A histidine sits midway along a target helix, flanked by a glycine and an arginine, in a stretch that the starting binder covers with aromatic side chains. The target is a Croceicoccus protein annotated as containing a TetR transcriptional regulator C-terminal domain of the Proteobacteria type, and the binder is an 88-residue miniprotein. All structures and binding effects described here are predicted by computation, not measured.

Target sequence: MYRYLDHRTADLAPAEAFIVAATRKWVGAVSKRKCPADAVASDFLDRGLMAGVGAFHRILTVLNVRARLRFGFAMEGCPLIAEGEALILSLLQERCSRAVTLQCIFGQEHVAEVCSAAIDDFNAALHVAGMPL

Starting binder: NDDDRELKDIYEELRYNMLMDFFSYIWDPYLDFFGDADNDFDNDGYYYLKLSDDSDDAKDEYFDYFVESYEEFEEIEEVFEELMALLA

Predicted starting complex, target first:
């Protein structure tokens, strides 16, 4: 998580940059009471990543509804990585510490397991699409 | 070959349309549960994920609905994965 703080979006690998941009669209849409799937689905389609949009939506929905911690997400076009974006990237890349991190975020094992399964599904979709993290 | 690519494109478009219908199916209830909830938008230029905790029962109910709905949708996604595997 903190390894992305103080970094610029221009320094991200292509898959990381896509995920940050999609996350910002998702969060921005929900914040405006608009369907977040409408905001991101065409970007996923354009990259052959439709197998992953459901999992992506699950990760963010579970965080939005059940997280005990507050995370900040930047507006589209912001050149700096926000803490919520760093969290998403860290959860997708960290295998060994992920379960502990999710338990801290949710405080309930069954919720953490739903999010963890969605992260696994999303990583699988990224791998198939040639966009592994 | 060209026929396999055309079928893959058709299947991906069908998946897109079904997913958009599914998201509409779960988004309207989200607004019913949380549409009046104040999302914390700080003046520091960030959006924050975390719904108000004024309605813990609504959060639990929506979470159960969301998980159950995705389990049903995942059965449909398995059909698409099988179709795509036949084209591979």
């Amino acid at each position: 998580m903190y390894r992305y703080l103080d970094h610029r979006t221009a320094d991200l690998a292509p898959a990381e940059a896509f995920i940050v941009a999609a996350t910002r669209k998702w969060v921005g849409a929900v914040s405006k009471r608009k369907c977040p799937a409408d905001a991101v689905a065409s970007d996923f389609l354009d990259r052959g990543l439709m197998a992953g949009v459901g999992a992506f939506h699950r990760i963010l929905t579970v965080l939005n509804v059940r997280a005990r911690l507050r995370f900040g997400f930047a507006m589209e076009g912001c050149p700096l990585i926000a803490e919520g974006e760093a969290l998403i990237l860290s959860l997708l890349q960290e295998r060994c510490s992920r379960a502990v991190t999710l338990q801290c975020i949710f405080g309930q094992e069954h919720v953490a397991e739903v999010c963890s399964a969605a992260i696994d599904d999303f990583n699988a979709a990224l791998h198939v699409a040639g966009m592994p993290l | 070959n060209d026929d396999d690519r055309e079928l893959k494109d058709i299947y991906e478009e069908l998946r897109y349309n079904m997913l958009m219908d599914f998201f509409s199916y779960i988004w309207d209830p989200y607004l019913d549960f949380f549409g009046d909830a104040d999302n914390d938008f700080d003046n520091d230029g960030y959006y924050y994920l975390k719904l108000s905790d004024d309605s813990d029962d609504a959060k639990d109910e929506y979470f159960d609905y969301f998980v159950e709905s995705y389990e049903e949708f995942e059965e449909i996604e398995e059909v698409f994965e099988e179709l795509m595997a036949l084209l591979a």

The binder's first helix lies against target P36, A37, M50 and H57. Its strand pairs with target F71 and F73, and its second helix follows the target from G54 to R66. Mutations always refer to the binder, and each candidate is compared with the working design, the best so far.

The first candidate combines K50->G, in a loop where the lysine rests on target R68, with Y70->F, in the second helix. Y70 lies against target G54, H57 and R58 and hydrogen-bonds to the G54 backbone. The modelled interaction gets stronger, and this becomes the working design. F70 keeps the packing without the hydroxyl, while new backbone hydrogen bonds join G50 to target N64 and binder A37 to target R33. Glycine may let the loop settle closer, but neither mutation can be credited alone.

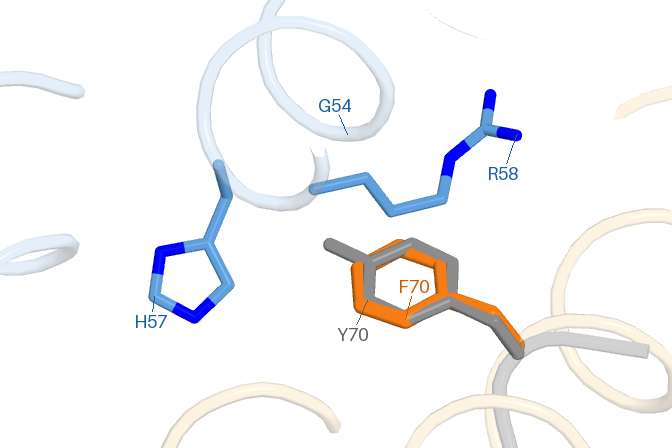
Y70->F beside target G54, H57 and R58, with the old side chain gray, the new one orange and target residues blue. Each close-up shows one of several predicted models, with close polar atoms joined by dashes; some don't hold up in repeat predictions, and the text doesn't count them.

A37->G alters the loop residue whose backbone bonds to target R33. The predicted effect is neutral, and alanine stays. Glycine holds no steady contact, which suggests that this hydrogen bond contributes little.

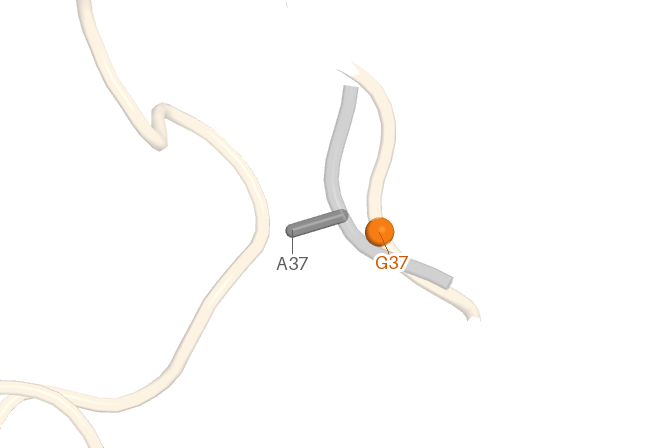
A37->G, with no target residue near enough to draw.

The next candidate carries E12->Q, L31->M and L49->M. In the first helix, E12 grazes target M50 and L31 leans on R33. Strand residue L49 contacts target W26, V27, N64 and F73 and pairs with the F71 backbone. The modelled interaction is essentially unchanged, and the set is dropped. Q12 has no lasting contact, M31 stays on R33, and M49 keeps the pairing while trading V27 for L60 and L63. Methionine seems an adequate hydrophobic substitute for either leucine.

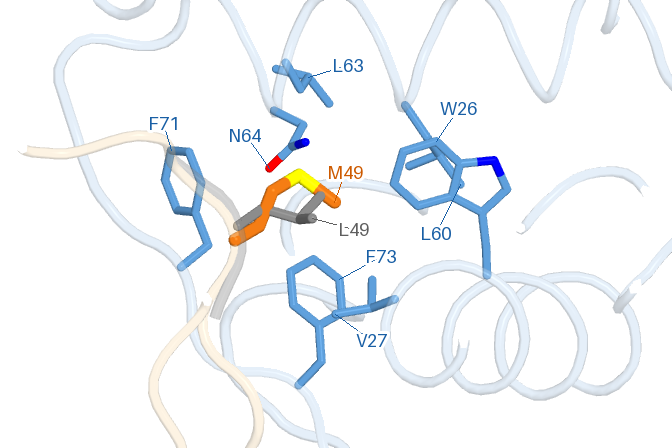
L49->M among target W26, V27, L60, L63, N64, F71 and F73.

W27->Q is paired with L51->H. The first-helix tryptophan spans target V30, R33, K34, C35 and P36, while loop residue L51 touches N64 and V65 and bonds to the N64 backbone. The predicted effect is strongly negative, so both are discarded. Q27 keeps only P36 and adds a hydrogen bond to H57, and H51 bonds to the backbones of V65 and A67. The new polar bonds probably cannot replace the broad indole surface, although the histidine may share the blame.

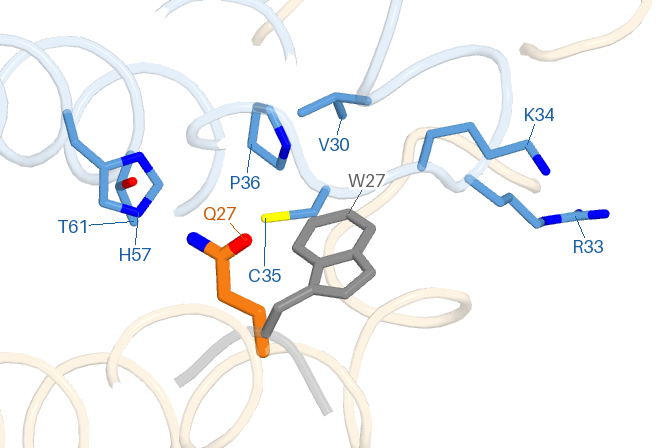
W27->Q with target V30, R33 to P36, H57 and T61.

F23->L changes a first-helix ring that contacts target A37, V53, G54 and H57. The modelled interaction gets stronger, and leucine enters the working design. L23 retains A37 and H57, and nearby binder M20 picks up target A37 and M50. The smaller side chain may allow the helix to seat better.

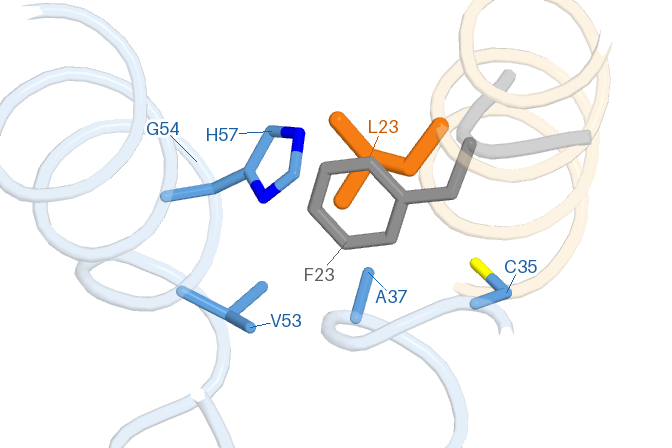
F23->L near target C35, A37, V53, G54 and H57.

F63->D replaces a second-helix ring lodged among target V62, R66, V111 and V114. The predicted effect is large and negative, and F63 stays. No reliable pose emerges, so the new contacts are unknown. Burying a carboxylate among valines is probably costly, even with an arginine nearby.

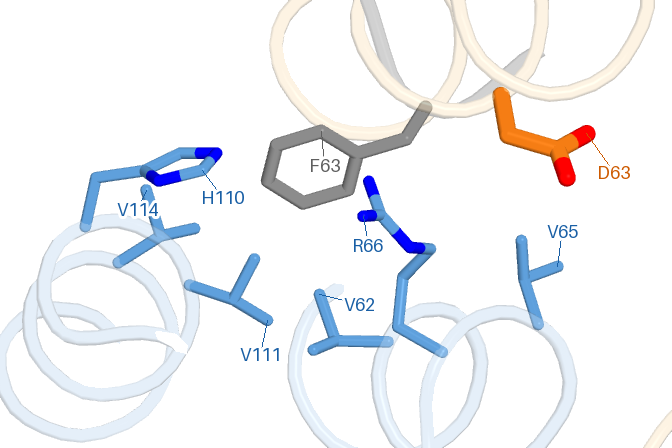
F63->D beside target V62, V65, R66, H110, V111 and V114.

Its neighbor, which rests on target V65, is changed by Y62->W. The modelled interaction gets much weaker, and the mutation is rejected. The binder's placement is uncertain here too. The indole may be too bulky for this spot, though no dependable structure confirms that.

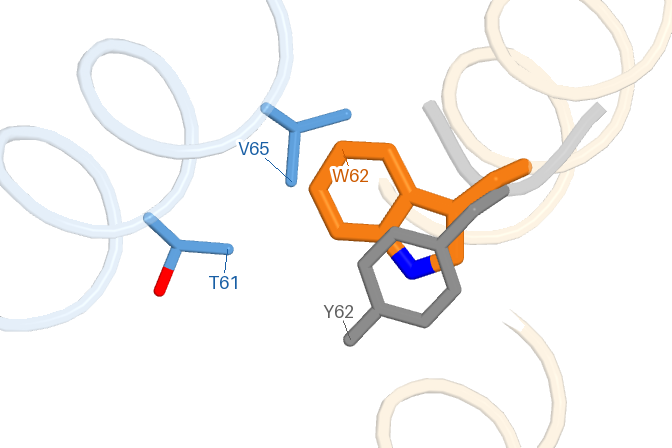
Y62->W next to target T61 and V65.

Y47->V acts on a strand residue that touches target G28, S31 and M75 and pairs with the F73 backbone. The prediction barely moves, so tyrosine remains. V47 preserves the pairing and contacts target V27 instead. Valine suits strands, and the backbone bond may matter more here than the ring.

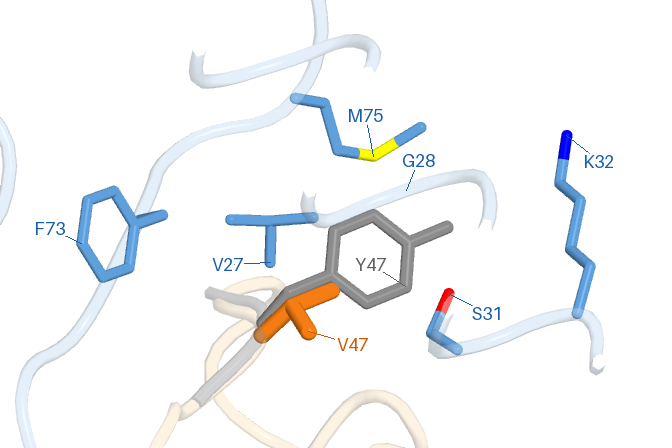
Y47->V with target V27, G28, S31, K32, F73 and M75.

M20->N, F34->L and D60->N come together. In the first helix, M20 covers target A37, A41 and M50, and F34 touches V65. In the second, D60 forms a salt bridge with target R66. A strongly negative predicted effect rules the set out. N20 keeps A37 and hydrogen-bonds to D38 but leaves A41 and M50, L34 merely brushes V30, and N60 reduces the salt bridge to a hydrogen bond. Lost hydrophobic cover and lost charge pairing could both contribute.

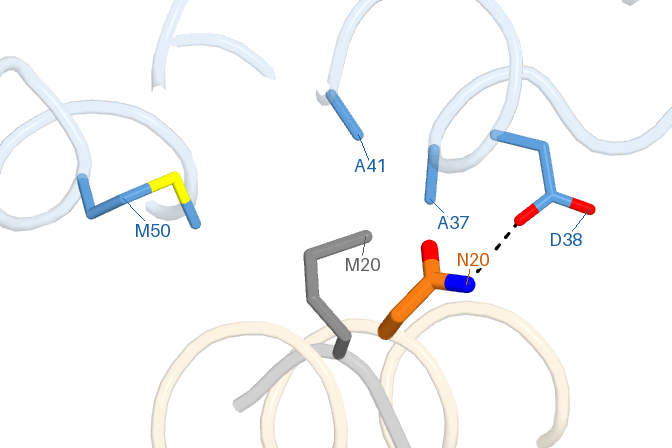
M20->N near target A37, D38, A41 and M50.

N43->E adds a negative charge at a loop position with no persistent target contact. The predicted effect is positive, and the mutation is carried forward. E43 makes no steady contact either. Elsewhere, binder F41 gains target S31 and Y47 gains V27, while L23, Y30 and Y46 lose some packing. The contacts do not clearly explain the gain.

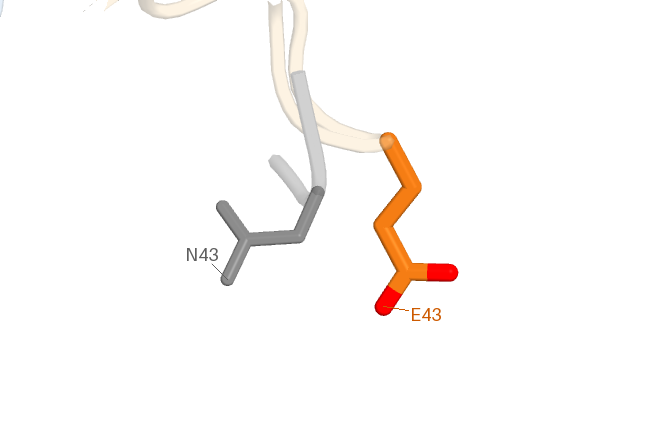
N43->E, with no target residue within drawing range.

Another candidate joins Y48->D with F63->R. Strand residue Y48 lies along target R70, F71 and G72, and F63 sits among V62, V65, R66, V111 and V114. The modelled interaction gets far weaker, and neither is kept. The complex cannot be placed with confidence. Together with the aspartate result, this suggests that position 63 tolerates neither charge, although the loss of Y48 confounds the comparison.

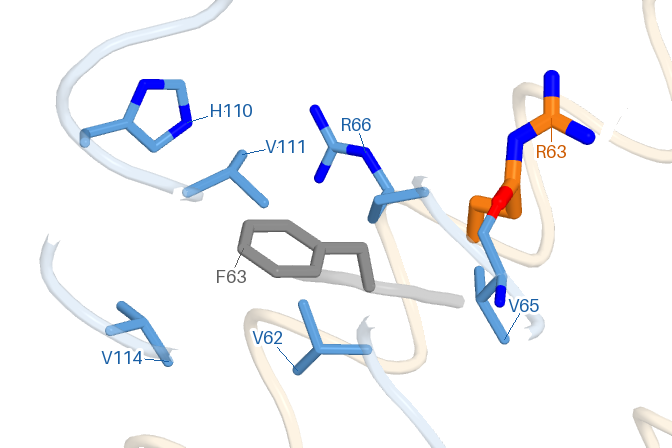
F63->R beside target V62, V65, R66, H110, V111 and V114.

L31->F and F66->L exchange residue types between the helices. L31 touches target R33, and F66 lies across H57, R58 and T61. The predicted effect is sharply negative, and the working design stands. F31 still meets R33, but binder W27 no longer does, and L66 reaches only T61. Uncovering H57 and R58 is a plausible cause, as is the disturbance of W27.

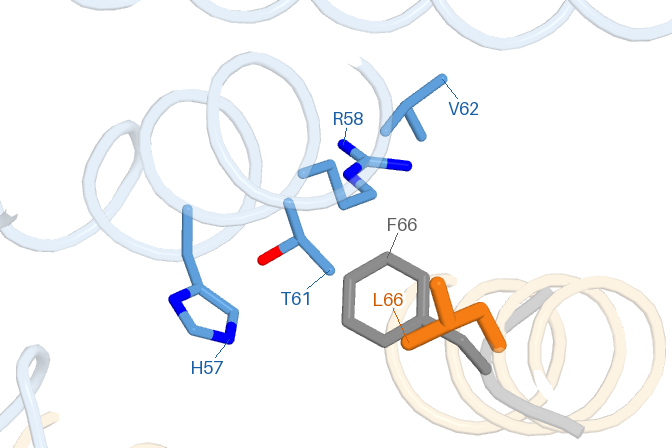
F66->L with target H57, R58, T61 and V62.

The following candidate has M20->H, G35->W and K59->F. M20 contacts target A37, D38, A41 and M50, the backbone of loop residue G35 bonds to R33, and second-helix K59 touches V65. The modelled interaction becomes much weaker, so all are dropped. H20 holds only D38, with a hydrogen bond. W35 lies on S31 and R33 without the backbone bond, and F59 stays on V65. As with asparagine, a polar residue at 20 gives up hydrophobic packing, which may account for part of the loss.

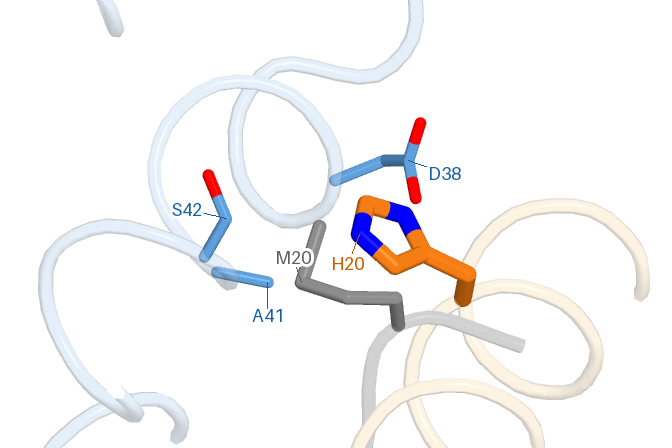
M20->H near target D38, A41 and S42, with the old binder superimposed on the new pose.

Y16->N, S24->R and L51->Q are tested as a group. In the first helix, Y16 touches target M50 and S24 just reaches C35 and D38. L51 now pairs with the backbones of target A67 and L69. The predicted effect is positive, and all three join the working design. N16 stays on M50, R24 forms a salt bridge with D38, and Q51 keeps the A67 bond while lying along R68, L69 and R70. The charge pair and the wider loop contact are both credible contributors.

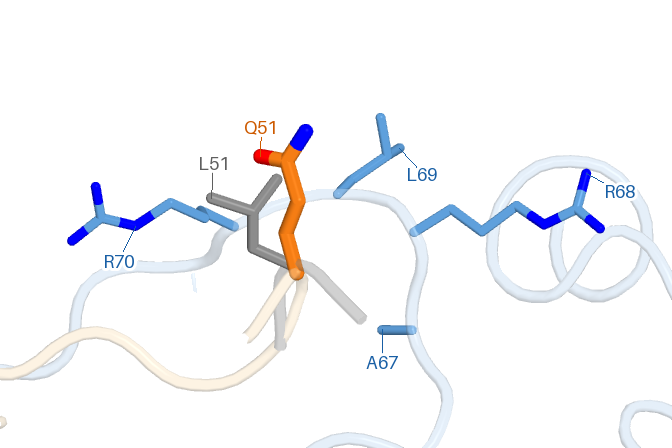
L51->Q alongside target A67, R68, L69 and R70.

D40->V changes a loop aspartate that originally paired with target R70 but now has no stable partner. The modelled interaction gets weaker, and D40 is retained. Valine finds no partner either, and binder A37 and F41 lose their contacts with target R33 and S31. A branched hydrophobic residue may distort the loop.

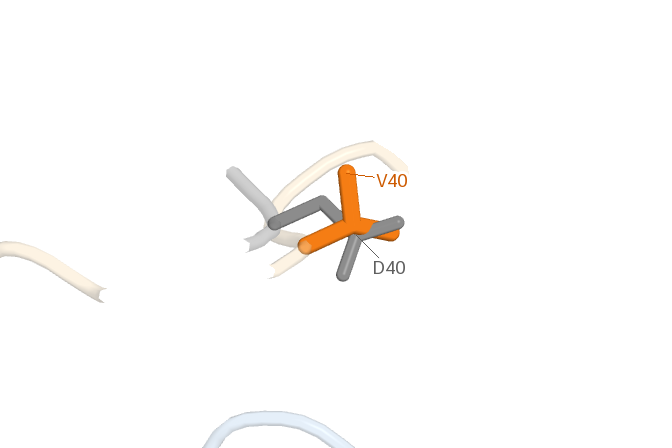
D40->V, with no target residue close enough to show.

N39->L accompanies Y47->L. Loop residue N39 has no regular contact, while Y47 touches target V27 and S31 and pairs with F73. The predicted effect is negative, and the pair is set aside. L47 keeps those contacts, but L39 moves onto S31 as binder F41 leaves it, and the A37 bond to target R33 goes. Since valine was tolerated at 47, loop rearrangement is the likelier cause, though it is not isolated.

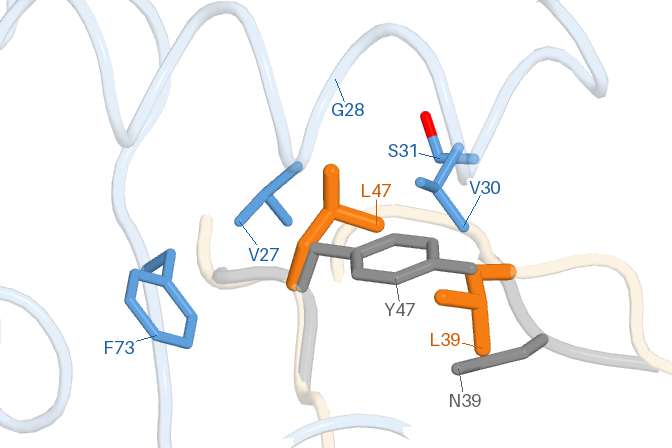
Y47->L and N39->L near target V27, G28, V30, S31 and F73.

F41->M replaces the loop ring that touches target S31 and M75. The modelled interaction weakens, so phenylalanine stays. M41 keeps only M75, and the A37 bond again disappears. That bond seemed dispensable earlier, so the loss of a rigid ring against S31 is the better explanation.

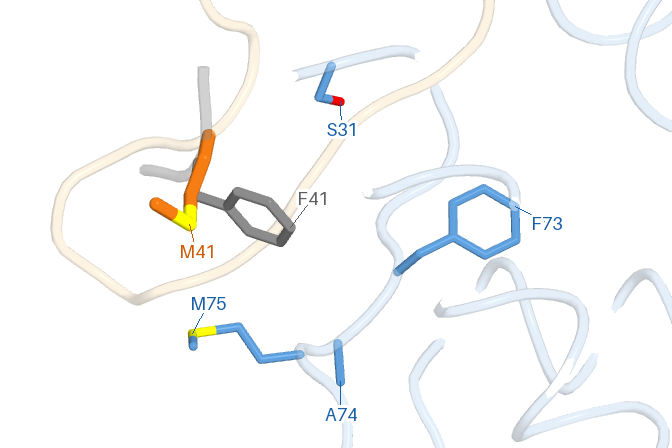
F41->M with target S31, F73, A74 and M75.

Y62->F removes the hydroxyl from the ring on target V65. The predicted effect is negative, and tyrosine is kept. F62 touches both T61 and V65, but binder K59 leaves V65 and F70 leaves H57. With tryptophan also disfavored, tyrosine's size and hydroxyl may together position this helix, although no hydrogen bond from it to the target is seen.

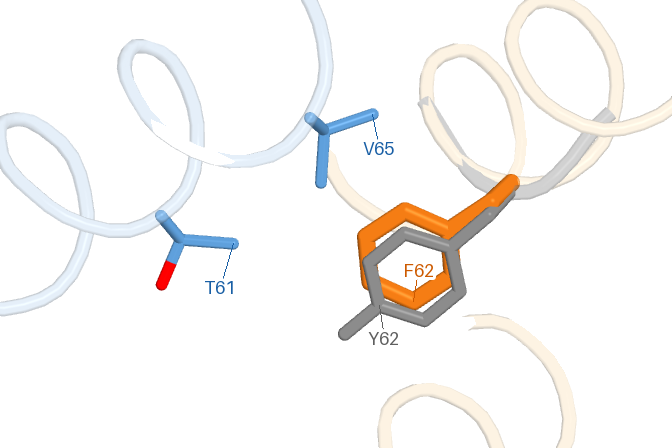
Y62->F beside target T61 and V65.

L19->V shortens a first-helix side chain resting on target V53. The modelled interaction stays about level, and leucine remains. V19 hardly reaches V53, but binder L23 gains V53 and G54, which may compensate.

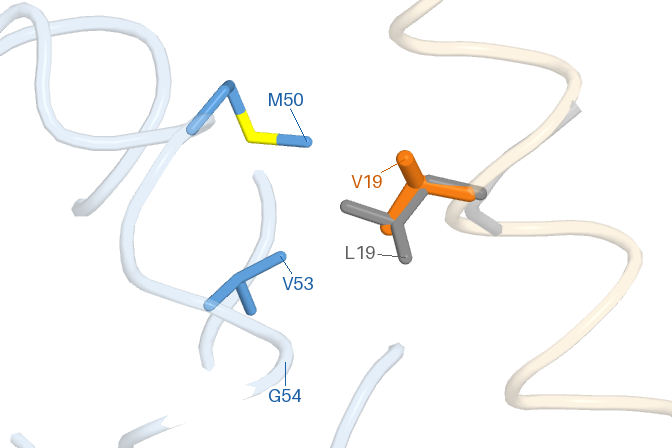
L19->V near target M50, V53 and G54.

The best design overall carries Y16->N, F23->L, S24->R, N43->E, K50->G, L51->Q and Y70->F. Its modelled interaction is much stronger than that of the starting binder, and its interface is predicted with confidence.

Final binder: NDDDRELKDIYEELRNNMLMDFLRYIWDPYLDFFGDADNDFDEDGYYYLGQSDDSDDAKDEYFDYFVESFEEFEEIEEVFEELMALLA

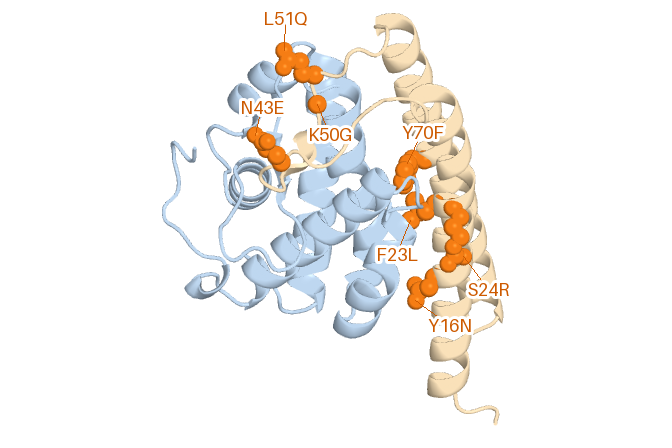
The final complex, with the target pale blue, the binder pale orange and side chains that differ from the start as orange spheres.

For this target, the predictions favor an aromatic face on the binder's second helix: F63 among target V62, V111 and V114, Y62 on V65, and F66 and F70 over H57 and R58. Binder D60 and E74 border this face with salt bridges to target R66 and R58. On the first helix, they favor leucine over phenylalanine at 23 and, from combined mutations only, hydrophobic M20, broad W27 and an R24 that reaches target D38. The strand pairs with target F71 and F73 and appears to accept some hydrophobic substitution at 47 and 49. In the loops, the predictions favor F41 against target S31 and M75, acidic residues at 40 and 43 and, again only in combination, G50 and Q51.

The changes to avoid, on these predictions, are a charge at 63, tryptophan or phenylalanine at 62, methionine at 41 and valine at 40. Polar residues at 20 or 27 and a smaller side chain at 66 are also suspect, though none is tested alone.